User: What surface does this nanobody cover on its target, a replication protein from a bacteriophage?

Target: MVKPDAAIQSGSKWGTAEDLTAAEWMFDMVKTIAPSARKPNFAGWANDIRLMRERDGRNHRDMCVLFRWACQDNFWSGNVLSPAKLRDKWTQLEINRNKQQAGVTASKPKLDLTNTDWIYGVDL

Starting nanobody: EVQLQASGGGLVQAGGSLRLSCAASRSLKSFFDMGWYRQAPGKQRELVASIDLFGTTEYPDSVKGRFAISRDNAENTVYLQMNSLKPEDTAVYYCNTELNRFQSFWGQGTQVTVSS

A model of the two together, with the target as the first chain:
Amino acid sequence: MVKPDAAIQSGSKWGTAEDLTAAEWMFDMVKTIAPSARKPNFAGWANDIRLMRERDGRNHRDMCVLFRWACQDNFWSGNVLSPAKLRDKWTQLEINRNKQQAGVTASKPKLDLTNTDWIYGVDL
Amino acid sequence: EVQLQASGGGLVQAGGSLRLSCAASRSLKSFFDMGWYRQAPGKQRELVASIDLFGTTEYPDSVKGRFAISRDNAENTVYLQMNSLKPEDTAVYYCNTELNRFQSFWGQGTQVTVSS
Repeated sequence: MVKPDAAIQSGSKWGTAEDLTAAEWMFDMVKTIAPSARKPNFAGWANDIRLMRERDGRNHRDMCVLFRWACQDNFWSGNVLSPAKLRDKWTQLEINRNKQQAGVTASKPKLDLTNTDWIYGVDL
Repeated sequence: EVQLQASGGGLVQAGGSLRLSCAASRSLKSFFDMGWYRQAPGKQRELVASIDLFGTTEYPDSVKGRFAISRDNAENTVYLQMNSLKPEDTAVYYCNTELNRFQSFWGQGTQVTVSS
């Protein structure tokens, strides 16, 4: 059954153009951790992203932001390497990211004076 | 290493328009968020526009309705269309992307001067 909104389809697995865009971006993130990673079945990845959107109520931005956080976390980076795993671990990931961000927000000043190296270089 | 090249600044009369460009050294698909900031003399740098991978934009009230950010993935370029410019828009404008919470990449600034 071919869906009118499908940008990619393989059998019963399909996704829209934005589902595919998210899938491709997530694979780019995976390659930063595992450079030898083989190209996935993007119809399968886009399908998992579509299910997160349609059945779990997630949007593409939230999926990508949480996936990026997981890829940059010392513990989760080896455990979340696909949209299916992101979906499976969503609640654990969200809780852990929120705890980390609450700690970082509390400790970081409103003005980030440590990121002013470019100002020194502009001194004439 | 990510390099950003900002251009398109200049002198313009109040009420005029300018379009800034920010060319990236690699595919824009690698950057989730990109943004434009500005800094006037004696003031803190402030966000004026941001856009994410899916086209979602944010603007502060001071420029909302006058400025429009867009991204062109085929050209690896982010644009800032600035309309109805005011003297208070005078600043150095910088484009930026953030790889993570502690690592950001900035273009060189481009001067925008709006004469009254």

Model: It covers a helical patch. The binder's Phe32, Leu53 and Phe54 lie against target residues including Thr21, Trp25 and Cys64, while its Asp33 and Asp52 form salt bridges with the target's Arg61. Numbering is sequential along each chain, with no antibody scheme. All structures and outcomes here are computed, and no binder has been made or tested.

User: Does the swap R101I, in CDR3, favour binding?

Model: It is predicted to make little difference. Arg101 has no stable contact. Isoleucine reaches the target's Gln72, but the binder's Phe54 leaves the target's Glu18. The starting design stays.

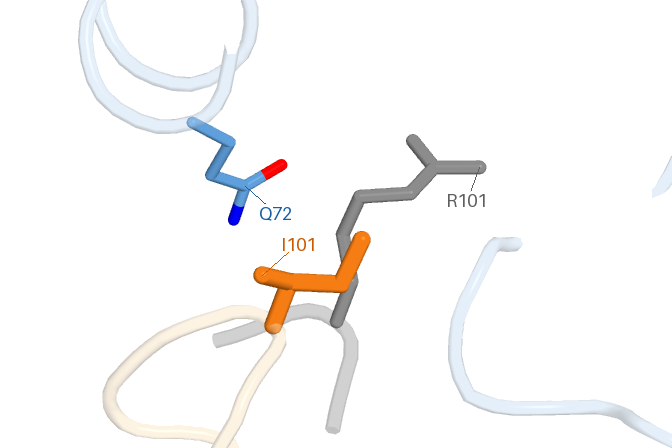
R101I beside the target's Gln72, with the old side chain gray, the new orange and target residues blue. Here and below, any dashes link polar atoms that lie close in one sampled model; only those that persist from model to model count as bonds in the text.

User: Is binding impaired by F54W+L99P?

Model: Yes, in the prediction, and the variant cannot be placed reliably. Phe54, in CDR2, normally nestles among the target's Glu18, Thr21, Ala22, His60, Arg61 and Cys64, while Leu99 in CDR3 grazes Arg68 and Gln72. Tryptophan may be too bulky, or proline may distort its loop.

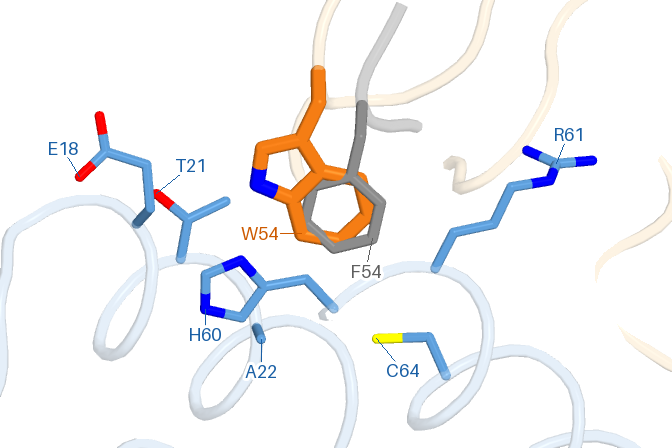
F54W among the target's Thr21, Ala22, His60, Arg61 and Cys64.

User: Is the S104N variant stronger or weaker?

Model: About on par, as modelled, so it is not kept. This CDR3 serine makes no lasting contact, and asparagine only brushes the target's Trp118 and Gly121.

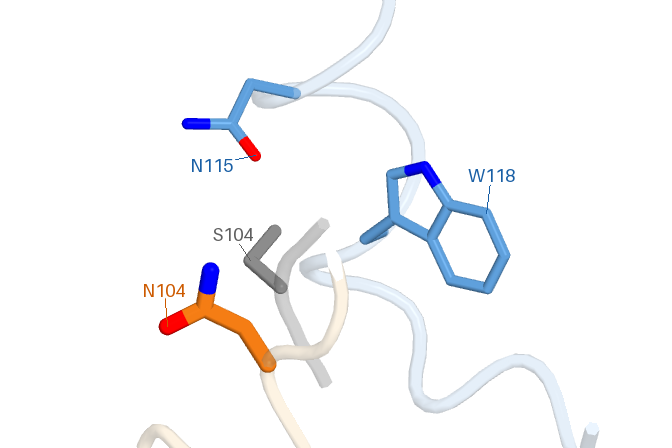
S104N near the target's Asn115 and Trp118.

User: Does E98D+N100L favour binding?

Model: It is predicted to, and becomes the best design so far. In CDR3, Glu98 only skims the target's Arg68, whereas the shorter aspartate forms a salt bridge with it. Asn100 grazes the target's Gln72, whereas leucine lies against Trp25, Asp28, Met29 and Thr32, a partly greasy surface. The binder's Arg101 also gains hydrogen bonds to Thr32. Either swap, or both, could explain the gain.

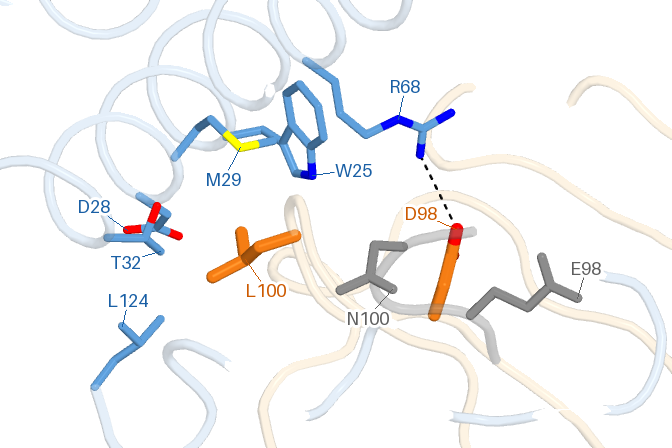
E98D+N100L with the target's Trp25, Asp28, Met29, Thr32 and Arg68.

User: Is binding impaired by D33A, in CDR1?

Model: Yes, it is modelled as weaker. Alanine touches the target's Ile119 but gives up the salt bridge to Arg61, and the binder's Arg101 loses some contacts. Removing the charge pair probably contributes.

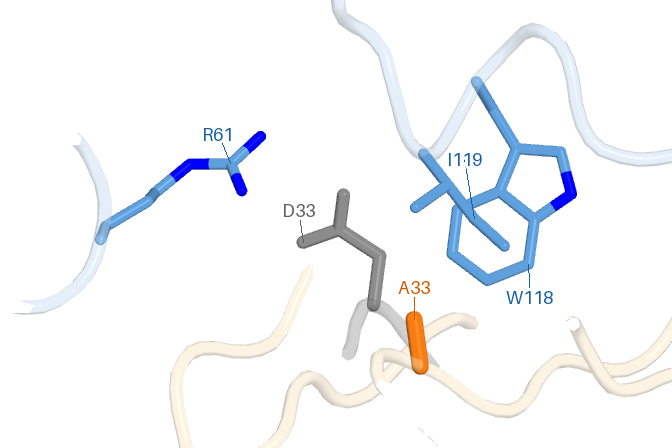
D33A with the target's Arg61, Trp118 and Ile119.

User: Is Q103L stronger or weaker than the best design so far?

Model: Neither, by prediction, so it is set aside. Neither side chain at this CDR3 position holds a contact with the target.

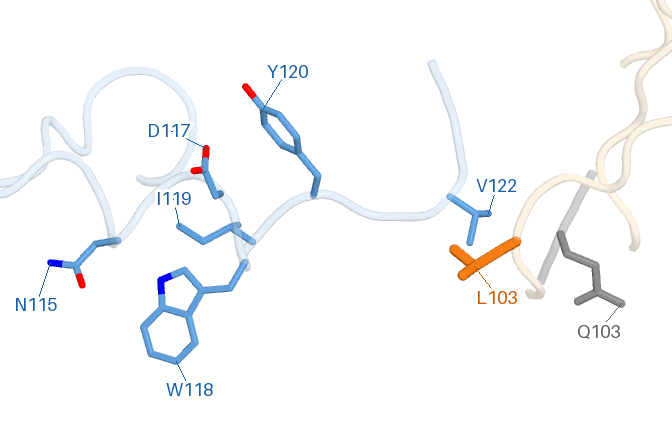
Q103L near the target's Asp117, Trp118 and Ile119.

User: Does F31M, in CDR1, favour binding?

Model: Computed binding is about the same, and the swap is not kept. Phe31 only brushes the target's Trp25, so there seems little to lose when methionine makes no stable contact.

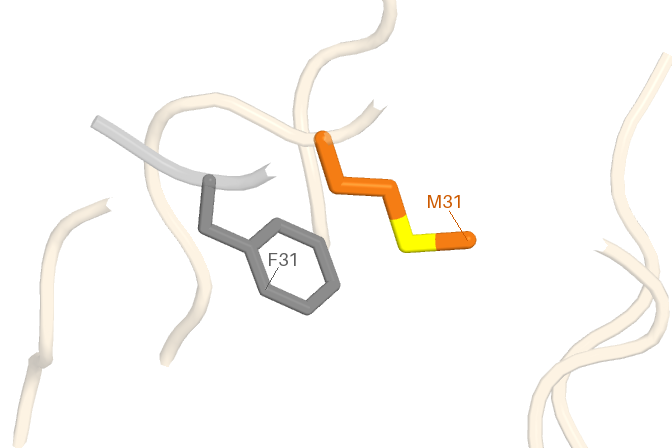
F31M, with no target residue close enough to draw.

User: Is binding impaired by L100I+S104D?

Model: Yes, according to the prediction, and the binder sits differently. Isoleucine keeps none of leucine's contacts with the target's Trp25, Asp28, Met29 and Thr32, while position 104 stays unengaged. Branching nearer the backbone may fit poorly, though the added charge could also matter.

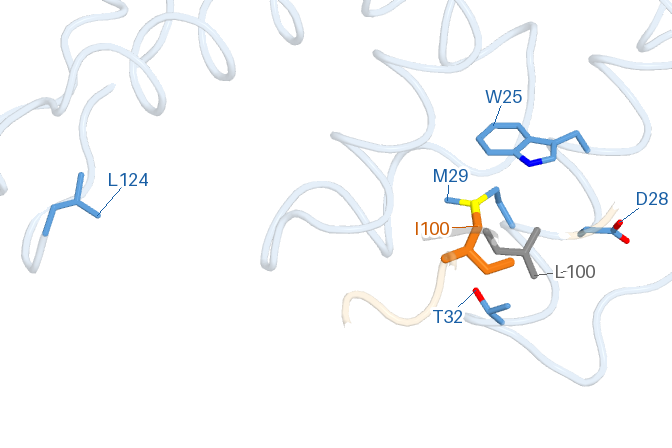
L100I with the target's Trp25, Asp28, Met29 and Thr32.

User: Is F54H+F105I stronger or weaker?

Model: Far weaker, as modelled, with no dependable placement. Histidine puts a more polar ring in Phe54's niche, and isoleucine replaces a CDR3 ring that rests on the target's Val122. Either could be responsible.

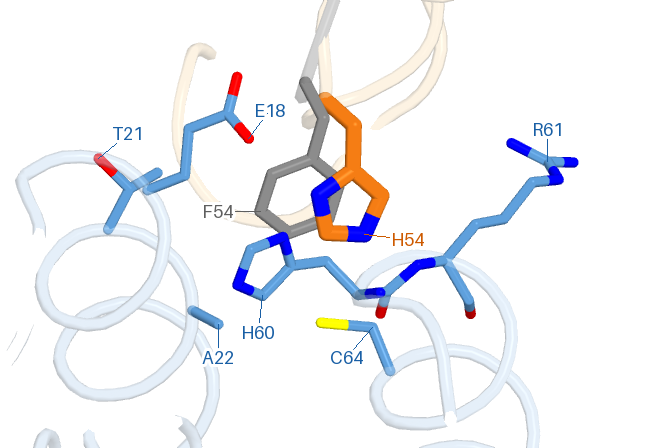
F54H among the target's Thr21, Ala22, His60, Arg61 and Cys64.

User: Does F32E+R101S favour binding?

Model: It strongly disfavours predicted binding, leaving the binder's position uncertain. Glutamate brings charge to where Phe32, in CDR1, meets the target's Trp25, Arg61, Cys64 and Val65. Serine is probably too short to replace Arg101's hydrogen bonds to the target's Thr32. Their effects cannot be separated.

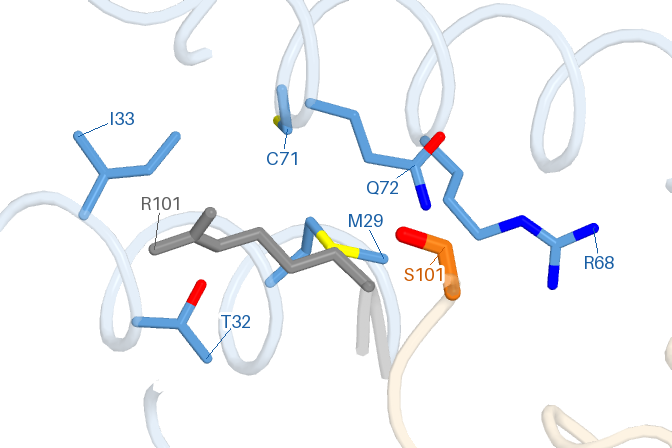
R101S with the target's Met29, Thr32, Cys71 and Gln72.

User: Is binding impaired by L53D, in CDR2?

Model: Severely, in the prediction, and no convincing arrangement emerges. Leu53 covers the target's Thr21 and Trp25. Aspartate likely loses that hydrophobic contact and is costly to bury there.

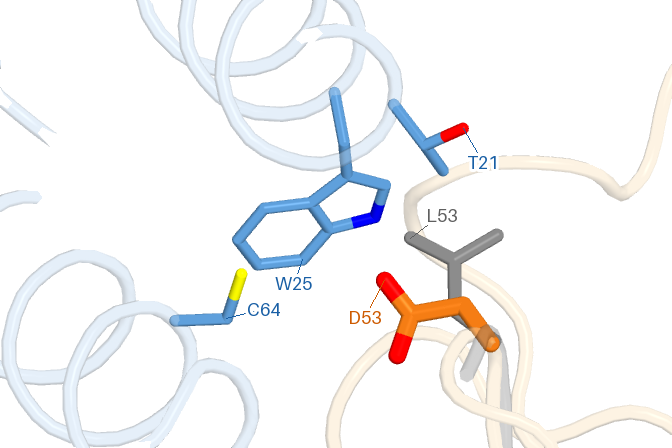
L53D with the target's Thr21, Trp25 and Cys64.

User: Is F32L stronger or weaker?

Model: Stronger, as computed, making it the best design so far. Leucine keeps the target's Trp25, Cys64 and Val65 but releases Arg61. The binder resettles: its Asp33 adds a salt bridge to Arg68, its Asp52 lies against Arg61, and its Ser30 hydrogen-bonds to Asp28, although Phe54, Leu100 and Arg101 shed some contacts. A smaller hydrophobic side chain may let these polar pairs form.

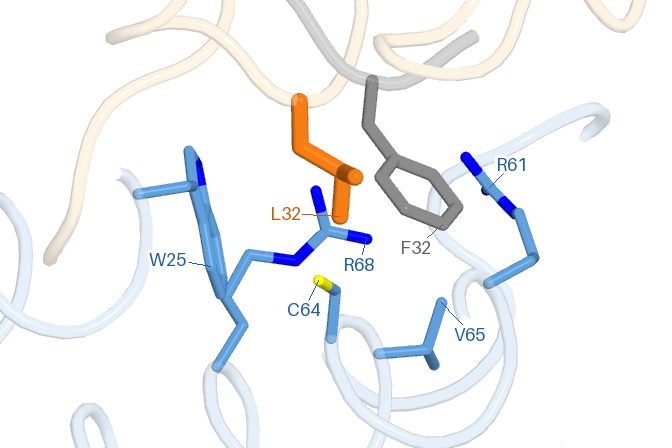
F32L with the target's Trp25, Arg61, Cys64, Val65 and Arg68.

User: Does D33N+Q103L favour binding?

Model: It is predicted to disfavour it. Neutral asparagine trades salt bridges to the target's Arg61 and Arg68 for a hydrogen bond to Arg61. Leu103 meets Arg68, where glutamine had no partner, and the binder's Phe102 leaves the target's Gln72. This variant alone cannot apportion the loss.

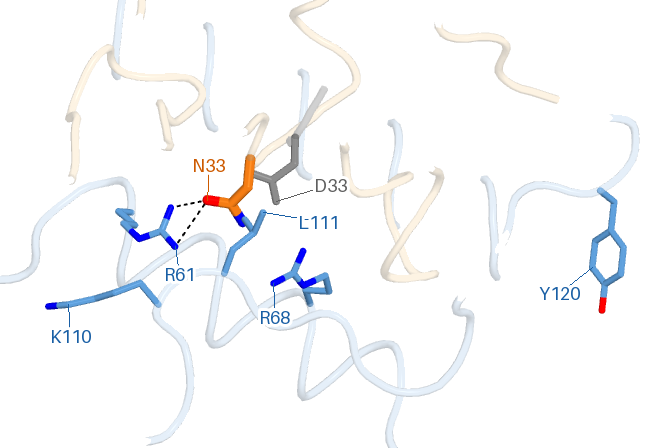
D33N with the target's Arg61 and Arg68.

User: Is binding impaired by Q103L alone, now that Leu32 is present?

Model: Yes, the modelled binding is weaker. Leucine merely skims the target's Thr116 and Asp117, and Phe102 again leaves Gln72, which may explain the drop. A swap that was neutral earlier can cost something in a new background.

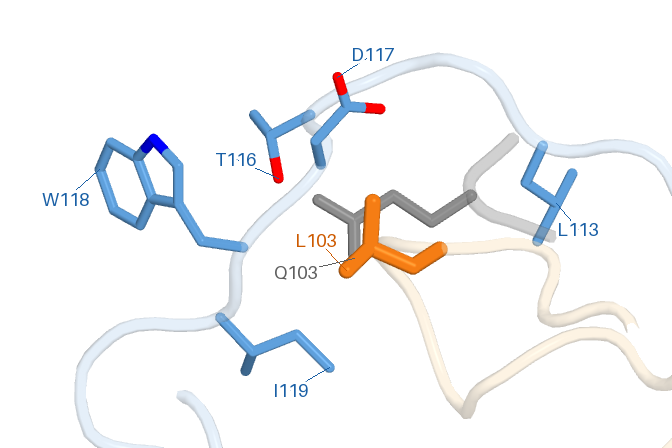
Q103L near the target's Thr116, Asp117 and Trp118.

User: Is F31I+D33N stronger or weaker?

Model: About level, by prediction, so it is not adopted. Ile31 loses a faint touch on the target's Trp25, and Asn33 again has a hydrogen bond in place of salt bridges. The binder's Phe54 and Leu100 regain contacts, perhaps compensating. Charge at position 33 therefore seems dispensable in this combination.

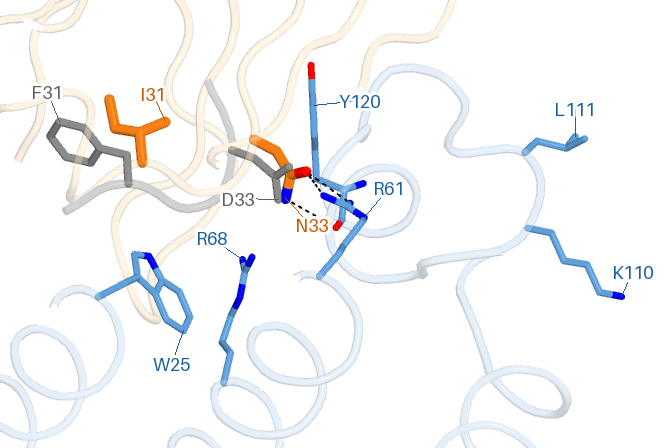
F31I+D33N with the target's Trp25, Arg61 and Arg68.

User: Does S30D, in CDR1, favour binding?

Model: Its predicted effect is about neutral, and it is not kept. Serine's hydrogen bond to the target's Asp28 gives way to an uncomfortable pairing of like charges. A backbone hydrogen bond to Trp25 and renewed contacts from the binder's Phe54 and Leu100 may offset that.

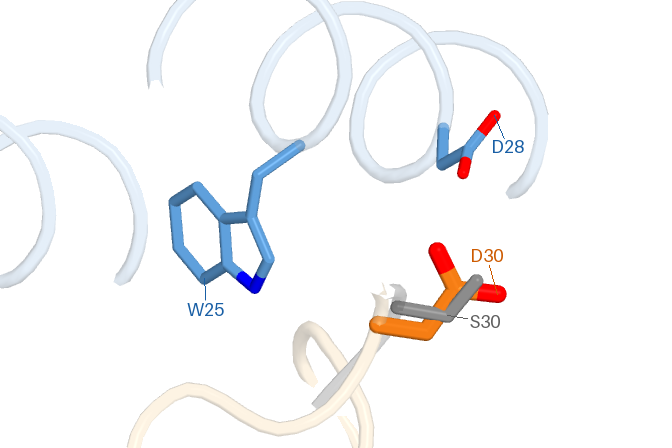
S30D with the target's Trp25 and Asp28.

User: Which design is best overall?

Model: The one carrying F32L+E98D+N100L. It is predicted to bind far better than the start, with a confidently modelled interface.

Final nanobody: EVQLQASGGGLVQAGGSLRLSCAASRSLKSFLDMGWYRQAPGKQRELVASIDLFGTTEYPDSVKGRFAISRDNAENTVYLQMNSLKPEDTAVYYCNTDLLRFQSFWGQGTQVTVSS

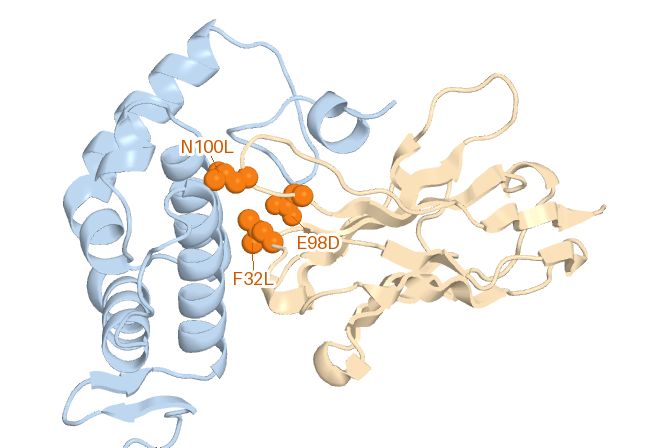
The final complex, with the target pale blue, the binder pale orange and the changed side chains as orange spheres.

User: What does this target want from a binder?

Model: The predictions favour hydrophobic contacts flanked by acidic side chains. The binder's Leu32, preferred over phenylalanine, and Leu53 cover the area around the target's Trp25, while Phe54 sits among Ala22, His60, Arg61 and Cys64. The binder's aspartates at 33, 52 and 98 pair with the target's Arg61 and Arg68, though asparagine can be tolerated at 33. At the edges, the binder's Ser30 hydrogen-bonds to Asp28, Leu100 meets Thr32, and Phe102 rests against Gln72, Trp118 and Ile119.

The predictions argue against aspartate at binder position 53, alanine at 33 and, once Leu32 is present, leucine at 103. Glutamate at 32, tryptophan or histidine at 54 and isoleucine at 100 also look risky, though each appears only alongside another swap.